Scientist: The target is the serine protein kinase RIO from Thermoprotei, possibly just one domain of it: MVKLVEKIRMELNKHEIELLDIYRYNSSKGSGRTYDTFRVAYGGNVFLVKFDKVKEAMSLDEIVKRIVEEVGAK

The starting nanobody, numbered sequentially along its chain, is: QVQLQESGGGLVQAGGSLRLSCAASGTINSEDVMGWYRQAPGKERELVAGITRDGYTYYADSVKGRFTISRDNAKNTVYLQMNSLKPEDTAVYYCAVQKFDPGRSGPGDFYWGQGTQVTVSS

Backbone model:
């Protein structure tokens, strides 16, 4: 059984993006929304990519496409 | 605010080893990345190695297999073990903390040490 995080890592590696970690935060203000942030390495730089929701609430393609766009990979 | 104190630089013969240390003062959050960068004369500052709080490491291709980054979270200290040094490794080495705002995507903000010279003679 391949876990979601490993599926994300494998797809990101195809774009030469290395997944470093994922952190989950809760917004305590207002609605109390939970969201994930990803730290990735690309082109000799490290980026944070913030999502509006947790990774389990998104498709693999949504996650990967957003990260690819954020770091400027092809 | 983060302040960084580097140590361990110097002159070494090709094939030799050096170990750099960097102590950070101030708050290092779980999302922040510590690392080493270097700048050779006439070149841009480049990533050498980075390490997350959980111990995940990332290296520039030019140093993979020769350099090892590690950290001591209790001391907020990061180390760079440099083995099999080459003249091409000659540079000023900077310790860095890359602080991220978890509410905002992007490369965050860098805090730098003053740098330590590493010179590798042939």
């Amino acid at each position: 059984m391949v876990k979601l995080v490993e599926k994300i890592r494998m797809e990101l590696n195809k774009h030469e993006i290395e997944l470093l970690d994922i952190y989950r935060y809760n917004s305590s203000k207002g609605s109390g929304r939970t969201y994930d942030t990803f730290r990735v390495a690309y082109g000799g730089n490290v980026f944070l990519v913030k999502f509006d929701k947790v990774k389990e609430a998104m498709s693999l393609d949504e996650i990967v496409k957003r990260i690819v766009e954020e770091v400027g990979a092809k | 605010q983060v302040q960084l104190q580097e140590s361990g630089g110097g002159l070494v013969q090709a094939g030799g080893s050096l170990r750099l240390s960097c102590a950070a003062s101030g708050t290092i959050n779980s999302e922040d990345v510590m690392g080493w960068y270097r700048q050779a004369p006439g070149k841009e500052r480049e990533l050498v190695a980075g390490i997350t709080r959980d111990g995940y490491t990332y290296y520039a291709d030019s140093v993979k297999g020769r350099f090892t980054i590690s950290r001591d979270n209790a001391k907020n200290t990061v180390y760079l073990q440099m083995n099999s040094l080459k003249p091409e490794d000659t540079a000023v080495y900077y310790c860095a903390v890359q602080k991220f705002d978890p509410g905002r995507s992007g490369p965050g903000d860098f805090y730098w040490g003053q740098g330590t010279q590493v010179t590798v003679s042939s």

Colleague: All structures and binding effects here are model predictions, not experimental findings.

Scientist: The first mutant combines T52A, Y58T, Q98Y and G103M. Binder Y58 rests on target E18, L20 and A41, Q98 hydrogen-bonds to the target's V46 backbone, and T52 and G103 only graze the surface. Do these edits reduce binding?

Colleague: Yes, they reduce predicted binding, and no reliable pose emerges. Losing the ring at 58 may matter, but no single edit can be blamed.

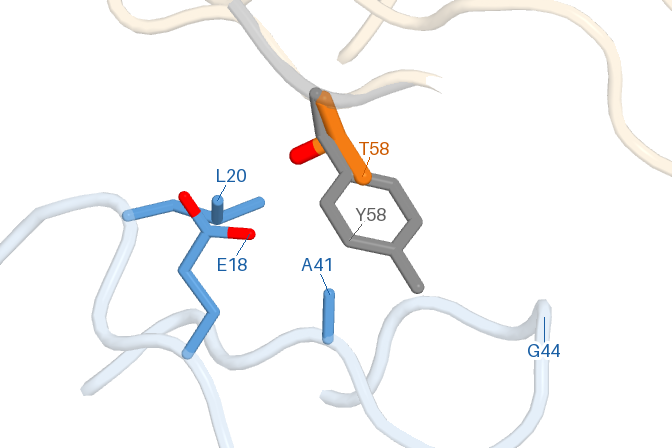
Y58T overlaid on the earlier pose near target E18, L20 and A41, with the old side chain gray, the new one orange and the target blue. Each close-up shows one of several predicted models, with close polar atoms joined by dashes; the text follows the consensus of the predictions, so the two can differ.

Scientist: Next are E31R, D54T, Y56S and Y58F. Binder E31 hydrogen-bonds to target Y25 and R39, D54 brushes Y23, and Y56 bonds to E18 and leans on L19 and L20. Would this mutant outcompete the starting sequence?

Colleague: Plausibly not; they look evenly matched, so the start remains the parent sequence. R31 keeps both bonds, T54 and S56 make only glancing contact, and F58 covers target L20, A41 and V46. Gains and losses may cancel.

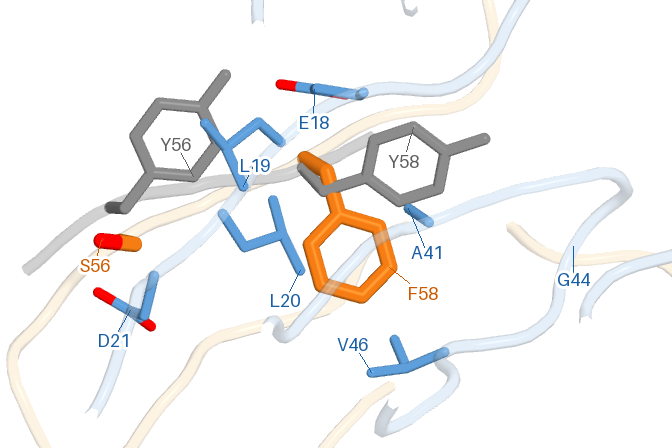
Y58F and Y56S near target E18, L20, A41 and V46.

Scientist: D101 in CDR3 only grazes target L48. Would you expect D101S to help engagement?

Colleague: No, predicted engagement seems unaffected, and D101 stays. Serine merely brushes target K50, and although binder E31 gains a salt bridge to K50, packing is lost elsewhere. This side chain probably contributes little.

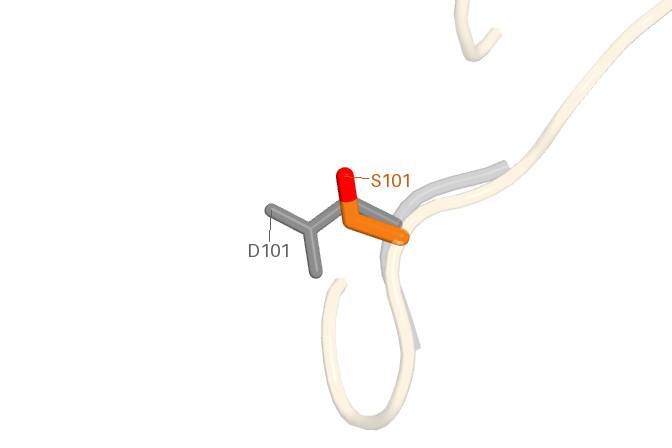
D101S, with the old binder overlaid on the new pose and no target residue close enough to draw.

Scientist: Take S30R, E31M, Y58N and G106R together. Besides the contacts at 31 and 58, binder S30 lies against target Y23, and G106 pairs backbones with target L48. Does this set reduce binding?

Colleague: Yes, predicted binding falls sharply, with no dependable pose. Arginine might disrupt the backbone pairing, or the missing ring at 58 might cost packing; the effects can't be separated.

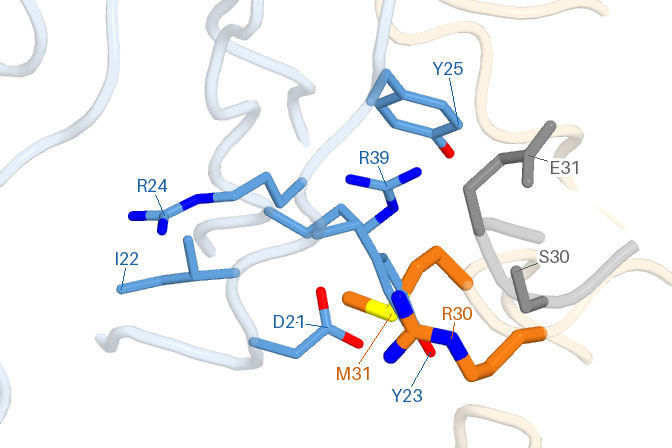
E31M and S30R overlaid on the earlier pose near target Y23, Y25 and R39.

Scientist: S105 in CDR3 hydrogen-bonds to the target's K50 backbone and R66, and touches E70. Would S105P outcompete the parent sequence?

Colleague: No, plausibly it would lose, and the model can't place it reliably. Proline has neither a hydroxyl nor a backbone NH, so it probably can't sustain those bonds.

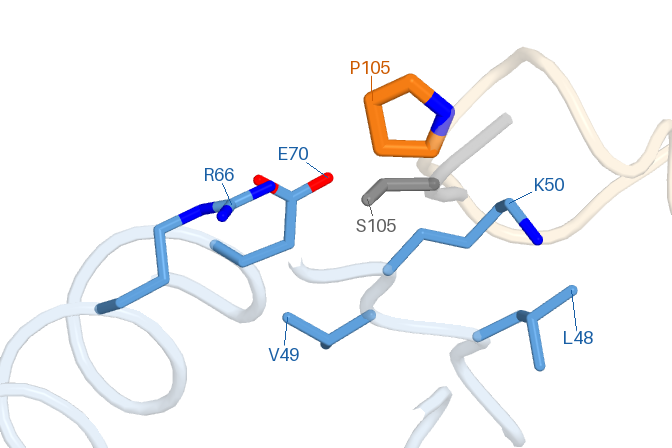
S105P near target K50, R66 and E70.

Scientist: Would you expect S30E, at the CDR1 serine against target Y23, to help?

Colleague: No, it is predicted to hinder engagement, and the pose becomes uncertain. A longer, charged side chain may fit poorly beside that ring.

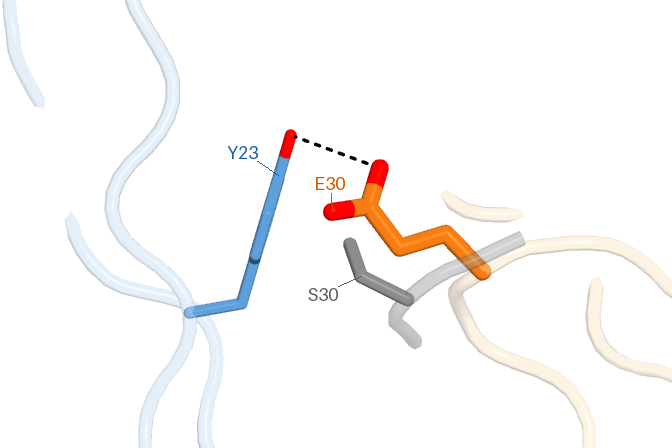
S30E beside target Y23.

Scientist: Binder E31 hydrogen-bonds to target Y25 and, through its backbone, to R39. Does E31I reduce binding?

Colleague: No, it increases predicted binding, and this mutant becomes the parent sequence. Isoleucine keeps the backbone bond and lies against target Y25 and L48. That partly nonpolar patch may prefer an uncharged neighbor to an acid.

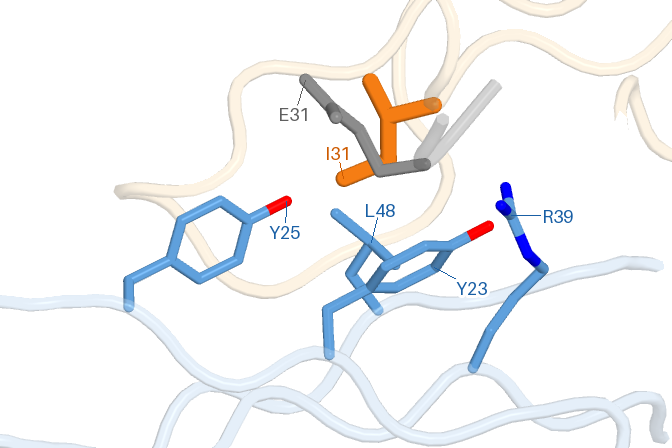
E31I among target Y23, Y25, R39 and L48.

Scientist: F100 in CDR3 sits on target V46, F47 and L48. Would F100D outcompete the new parent sequence?

Colleague: No, plausibly it would lose badly, and no convincing pose is found. Aspartate likely gives up the ring's packing and forces a charge against a hydrophobic strand.

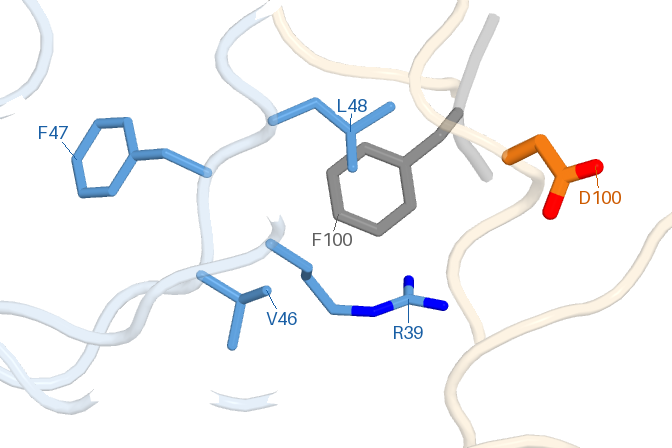
F100D overlaid on the earlier pose near target V46, F47 and L48.

Scientist: D54 in CDR2 hardly reaches target Y23. Would you expect D54R to help?

Colleague: No, it should hinder engagement severely, and the predicted pose is unreliable. So faint a contact doesn't explain this. Threonine was tolerated here alongside other edits, so arginine's length or positive charge may be the trouble.

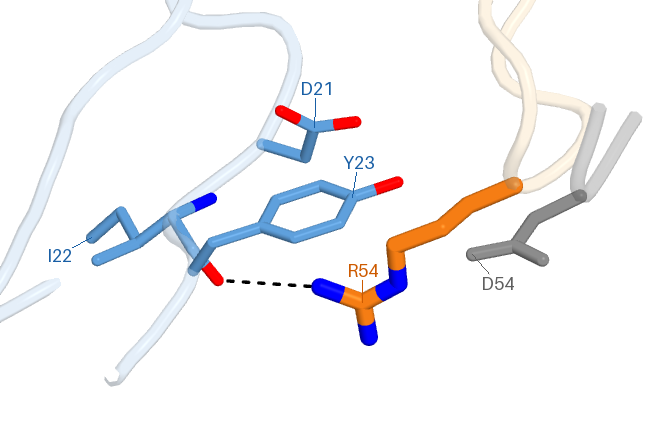
D54R near target D21, I22 and Y23.

Scientist: Back to binder S105, with its bonds to target K50 and R66. Does S105A reduce binding?

Colleague: Yes, it greatly reduces predicted binding and leaves no trustworthy pose. Alanine removes only the hydroxyl, which proline also lacks, so that group probably anchors the loop.

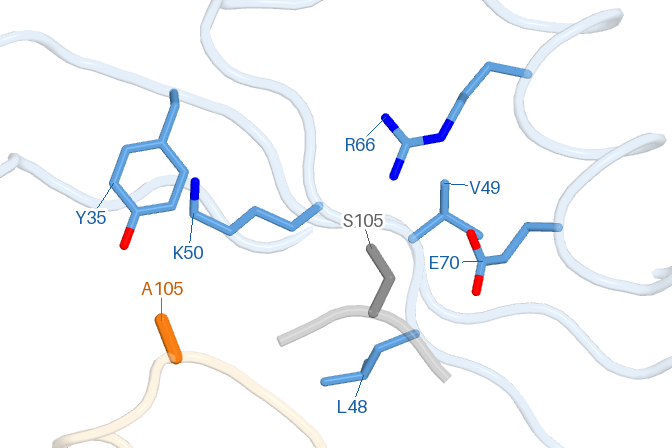
S105A overlaid on the earlier pose near target K50, R66 and E70.

Scientist: Q98 in CDR3 hydrogen-bonds to the target's V46 backbone. Would Q98I outcompete the parent sequence?

Colleague: Yes, plausibly by a wide margin, and it is carried forward. Isoleucine trades the bond for packing against V46, while binder Y37 and Y56 gain hydrogen bonds to the target's G44 backbone and R9. A branched hydrocarbon likely suits that valine better than a polar amide does.

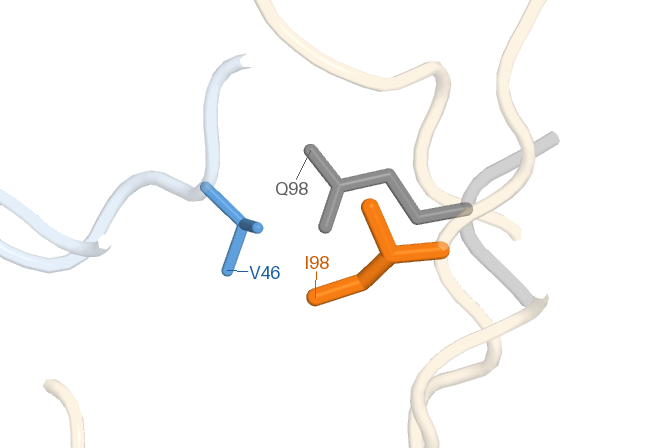
Q98I beside target V46.

Scientist: F110 in CDR3 rests against target N45. Would you expect F110Y to help?

Colleague: No, predicted engagement seems unchanged, so F110 stays for now. Tyrosine hydrogen-bonds to the target's V46 backbone instead, perhaps an even exchange for the packing on N45.

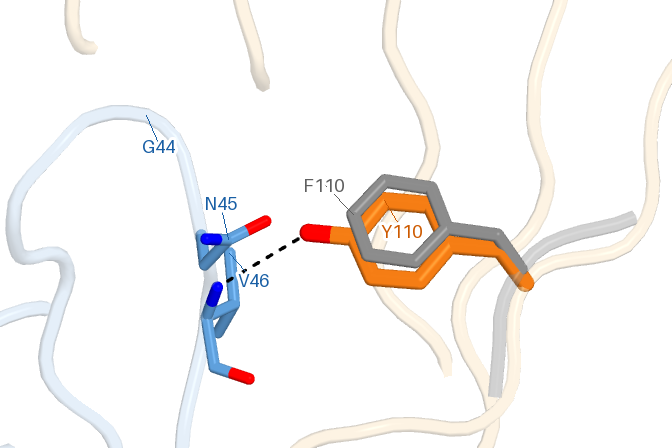
F110Y near target G44, N45 and V46.

Scientist: Binder G106 pairs its backbone with target L48. Does G106D reduce binding?

Colleague: Yes, predicted binding drops steeply, and the pose is in doubt. The pairing may need glycine's small size or flexibility, which would also fit the mutant containing G106R. Nearby target E70 could repel an acid as well.

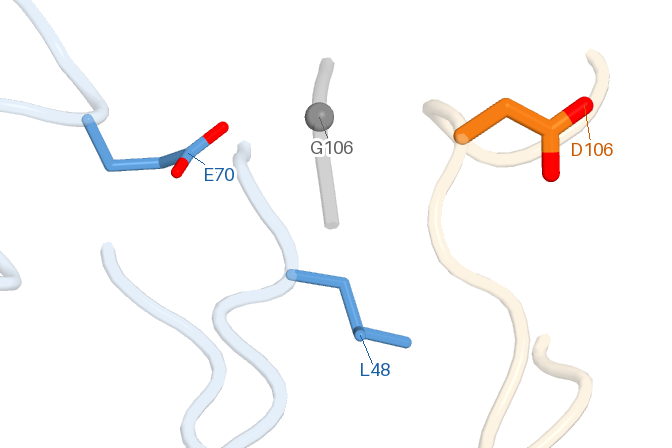
G106D overlaid on the earlier pose near target L48 and E70.

Scientist: G103 in CDR3 just brushes target K50. Would G103V outcompete the parent sequence?

Colleague: No, plausibly it would lose heavily, with no settled pose. That light contact offers little explanation, though a purely nonpolar side chain may be unwelcome beside the lysine.

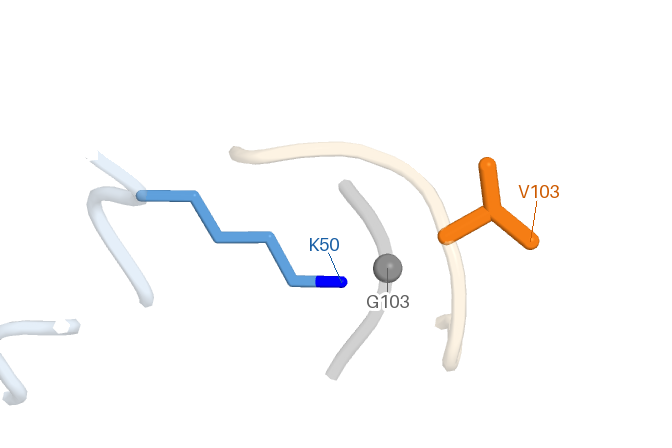
G103V near target K50.

Scientist: Returning to binder F110 against target N45, would you expect F110L to help?

Colleague: No, it is predicted to hinder engagement greatly. Leucine holds no lasting target contact, and binder T52 and Y56 lose some packing too. Since tyrosine was tolerated, this spot probably needs an aromatic ring's reach.

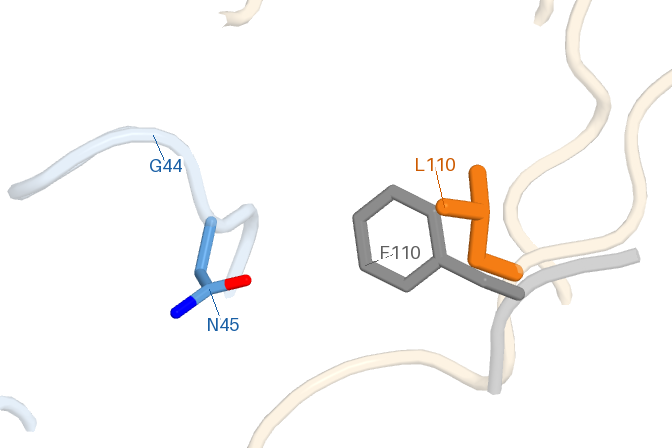
F110L near target G44 and N45.

Scientist: Y58 in CDR2 covers target E18, L20 and A41. Does Y58W reduce binding?

Colleague: No, it increases predicted binding, giving a new parent sequence. Tryptophan touches the same residues, and its broader ring likely covers them more fully.

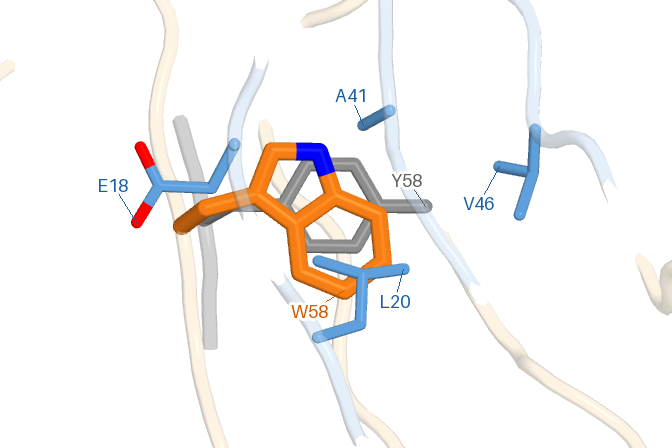
Y58W near target E18, L20, A41 and V46.

Scientist: With binder W58 now on that patch, would W58F outcompete the parent sequence?

Colleague: No, plausibly it would lose, so W58 stays. Phenylalanine meets target L20, A41 and V46 but lets go of E18. The smaller ring apparently can't span the same surface.

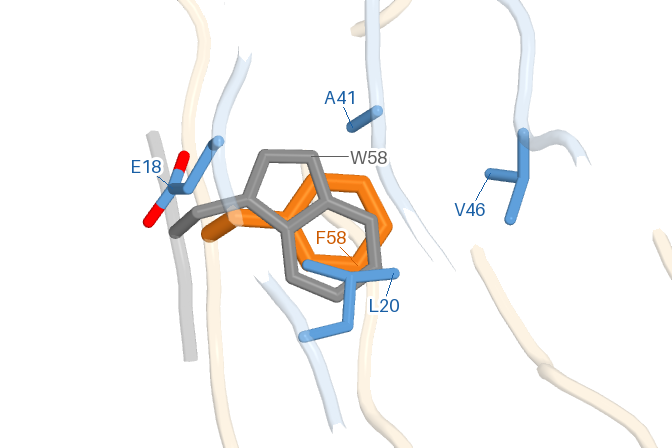
W58F near target E18, L20, A41 and V46.

Scientist: Consider V33I, G103T, P107R and F110Y together. Binder V33 and G103 graze target R39 and K50, respectively, P107 sits on F47, and F110 on N45. Would you expect these edits to help?

Colleague: Yes, by prediction they should help, and all are kept. I33 presses on target R39, R107 keeps the F47 contact and hydrogen-bonds to N45, and Y110 bonds to the V46 backbone. T103 only skims target Y35 and K50; its hydroxyl, or the accompanying edits, may explain why it is tolerated where valine wasn't. F110Y alone was neutral, and no single edit can take the credit.

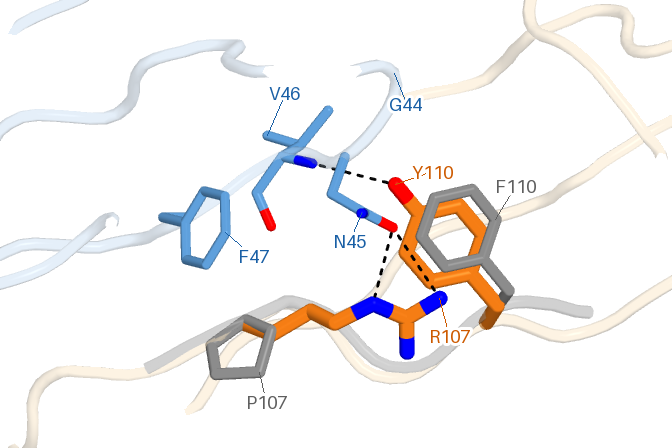
P107R and F110Y near target N45, V46 and F47.

Scientist: Binder I31 now lies against target Y23, with its backbone bonded to R39. Does I31S reduce binding?

Colleague: No, predicted binding holds, and I31 stays. Serine loses the packing but keeps the backbone bond. The earlier gain may therefore owe more to removing glutamate than to adding a hydrophobic group.

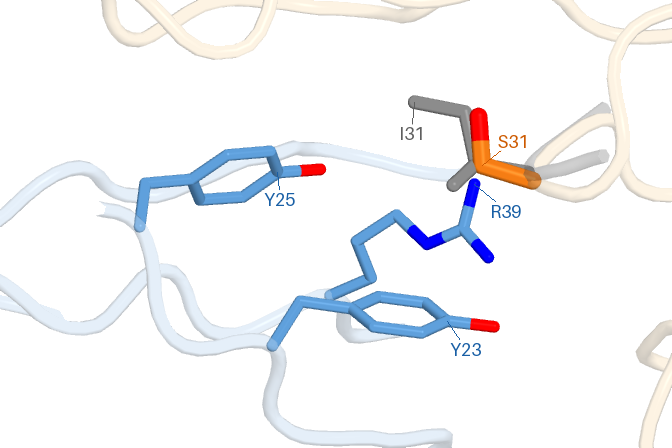
I31S near target Y23, Y25 and R39.

Scientist: Which design is best overall?

Colleague: The one carrying E31I, V33I, Y58W, Q98I, G103T, P107R and F110Y. It is predicted to bind far better than the start, with a confidently modelled interface: QVQLQESGGGLVQAGGSLRLSCAASGTINSIDIMGWYRQAPGKERELVAGITRDGYTWYADSVKGRFTISRDNAKNTVYLQMNSLKPEDTAVYYCAVIKFDPTRSGRGDYYWGQGTQVTVSS

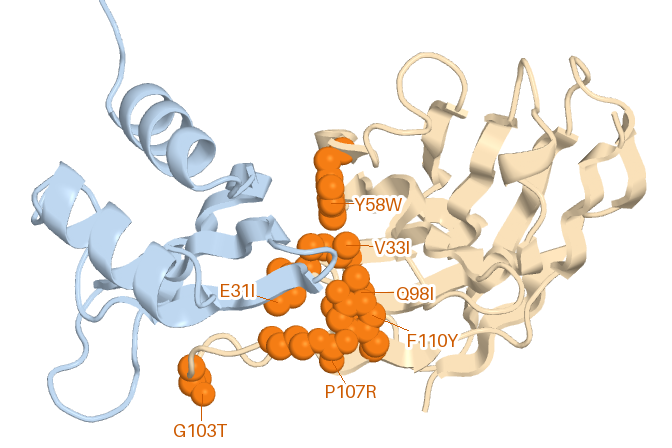
The final complex, with the target pale blue, the binder pale orange and side chains that differ from the start as orange spheres.

Scientist: What does this target want from a binder?

Colleague: The predictions favor nonpolar cover for the target strand around V46, F47 and L48, supplied by binder I98 and F100. They favor a broad ring at binder 58, with tryptophan the best tried, over target E18, L20 and A41, and phenylalanine or tyrosine at 110 near target N45 and V46.

They also favor preserving CDR3's hydrogen bonds, with serine at 105 for target K50 and R66, and glycine at 106 for pairing with L48. Binder 31 bonds to target R39 through its backbone and accepts isoleucine or serine. I33, T103 and R107 are supported only as part of a combination.

They argue against acids at binder 30, 100 and 106, arginine at 54, valine at 103, leucine at 110, and any loss of the hydroxyl at 105.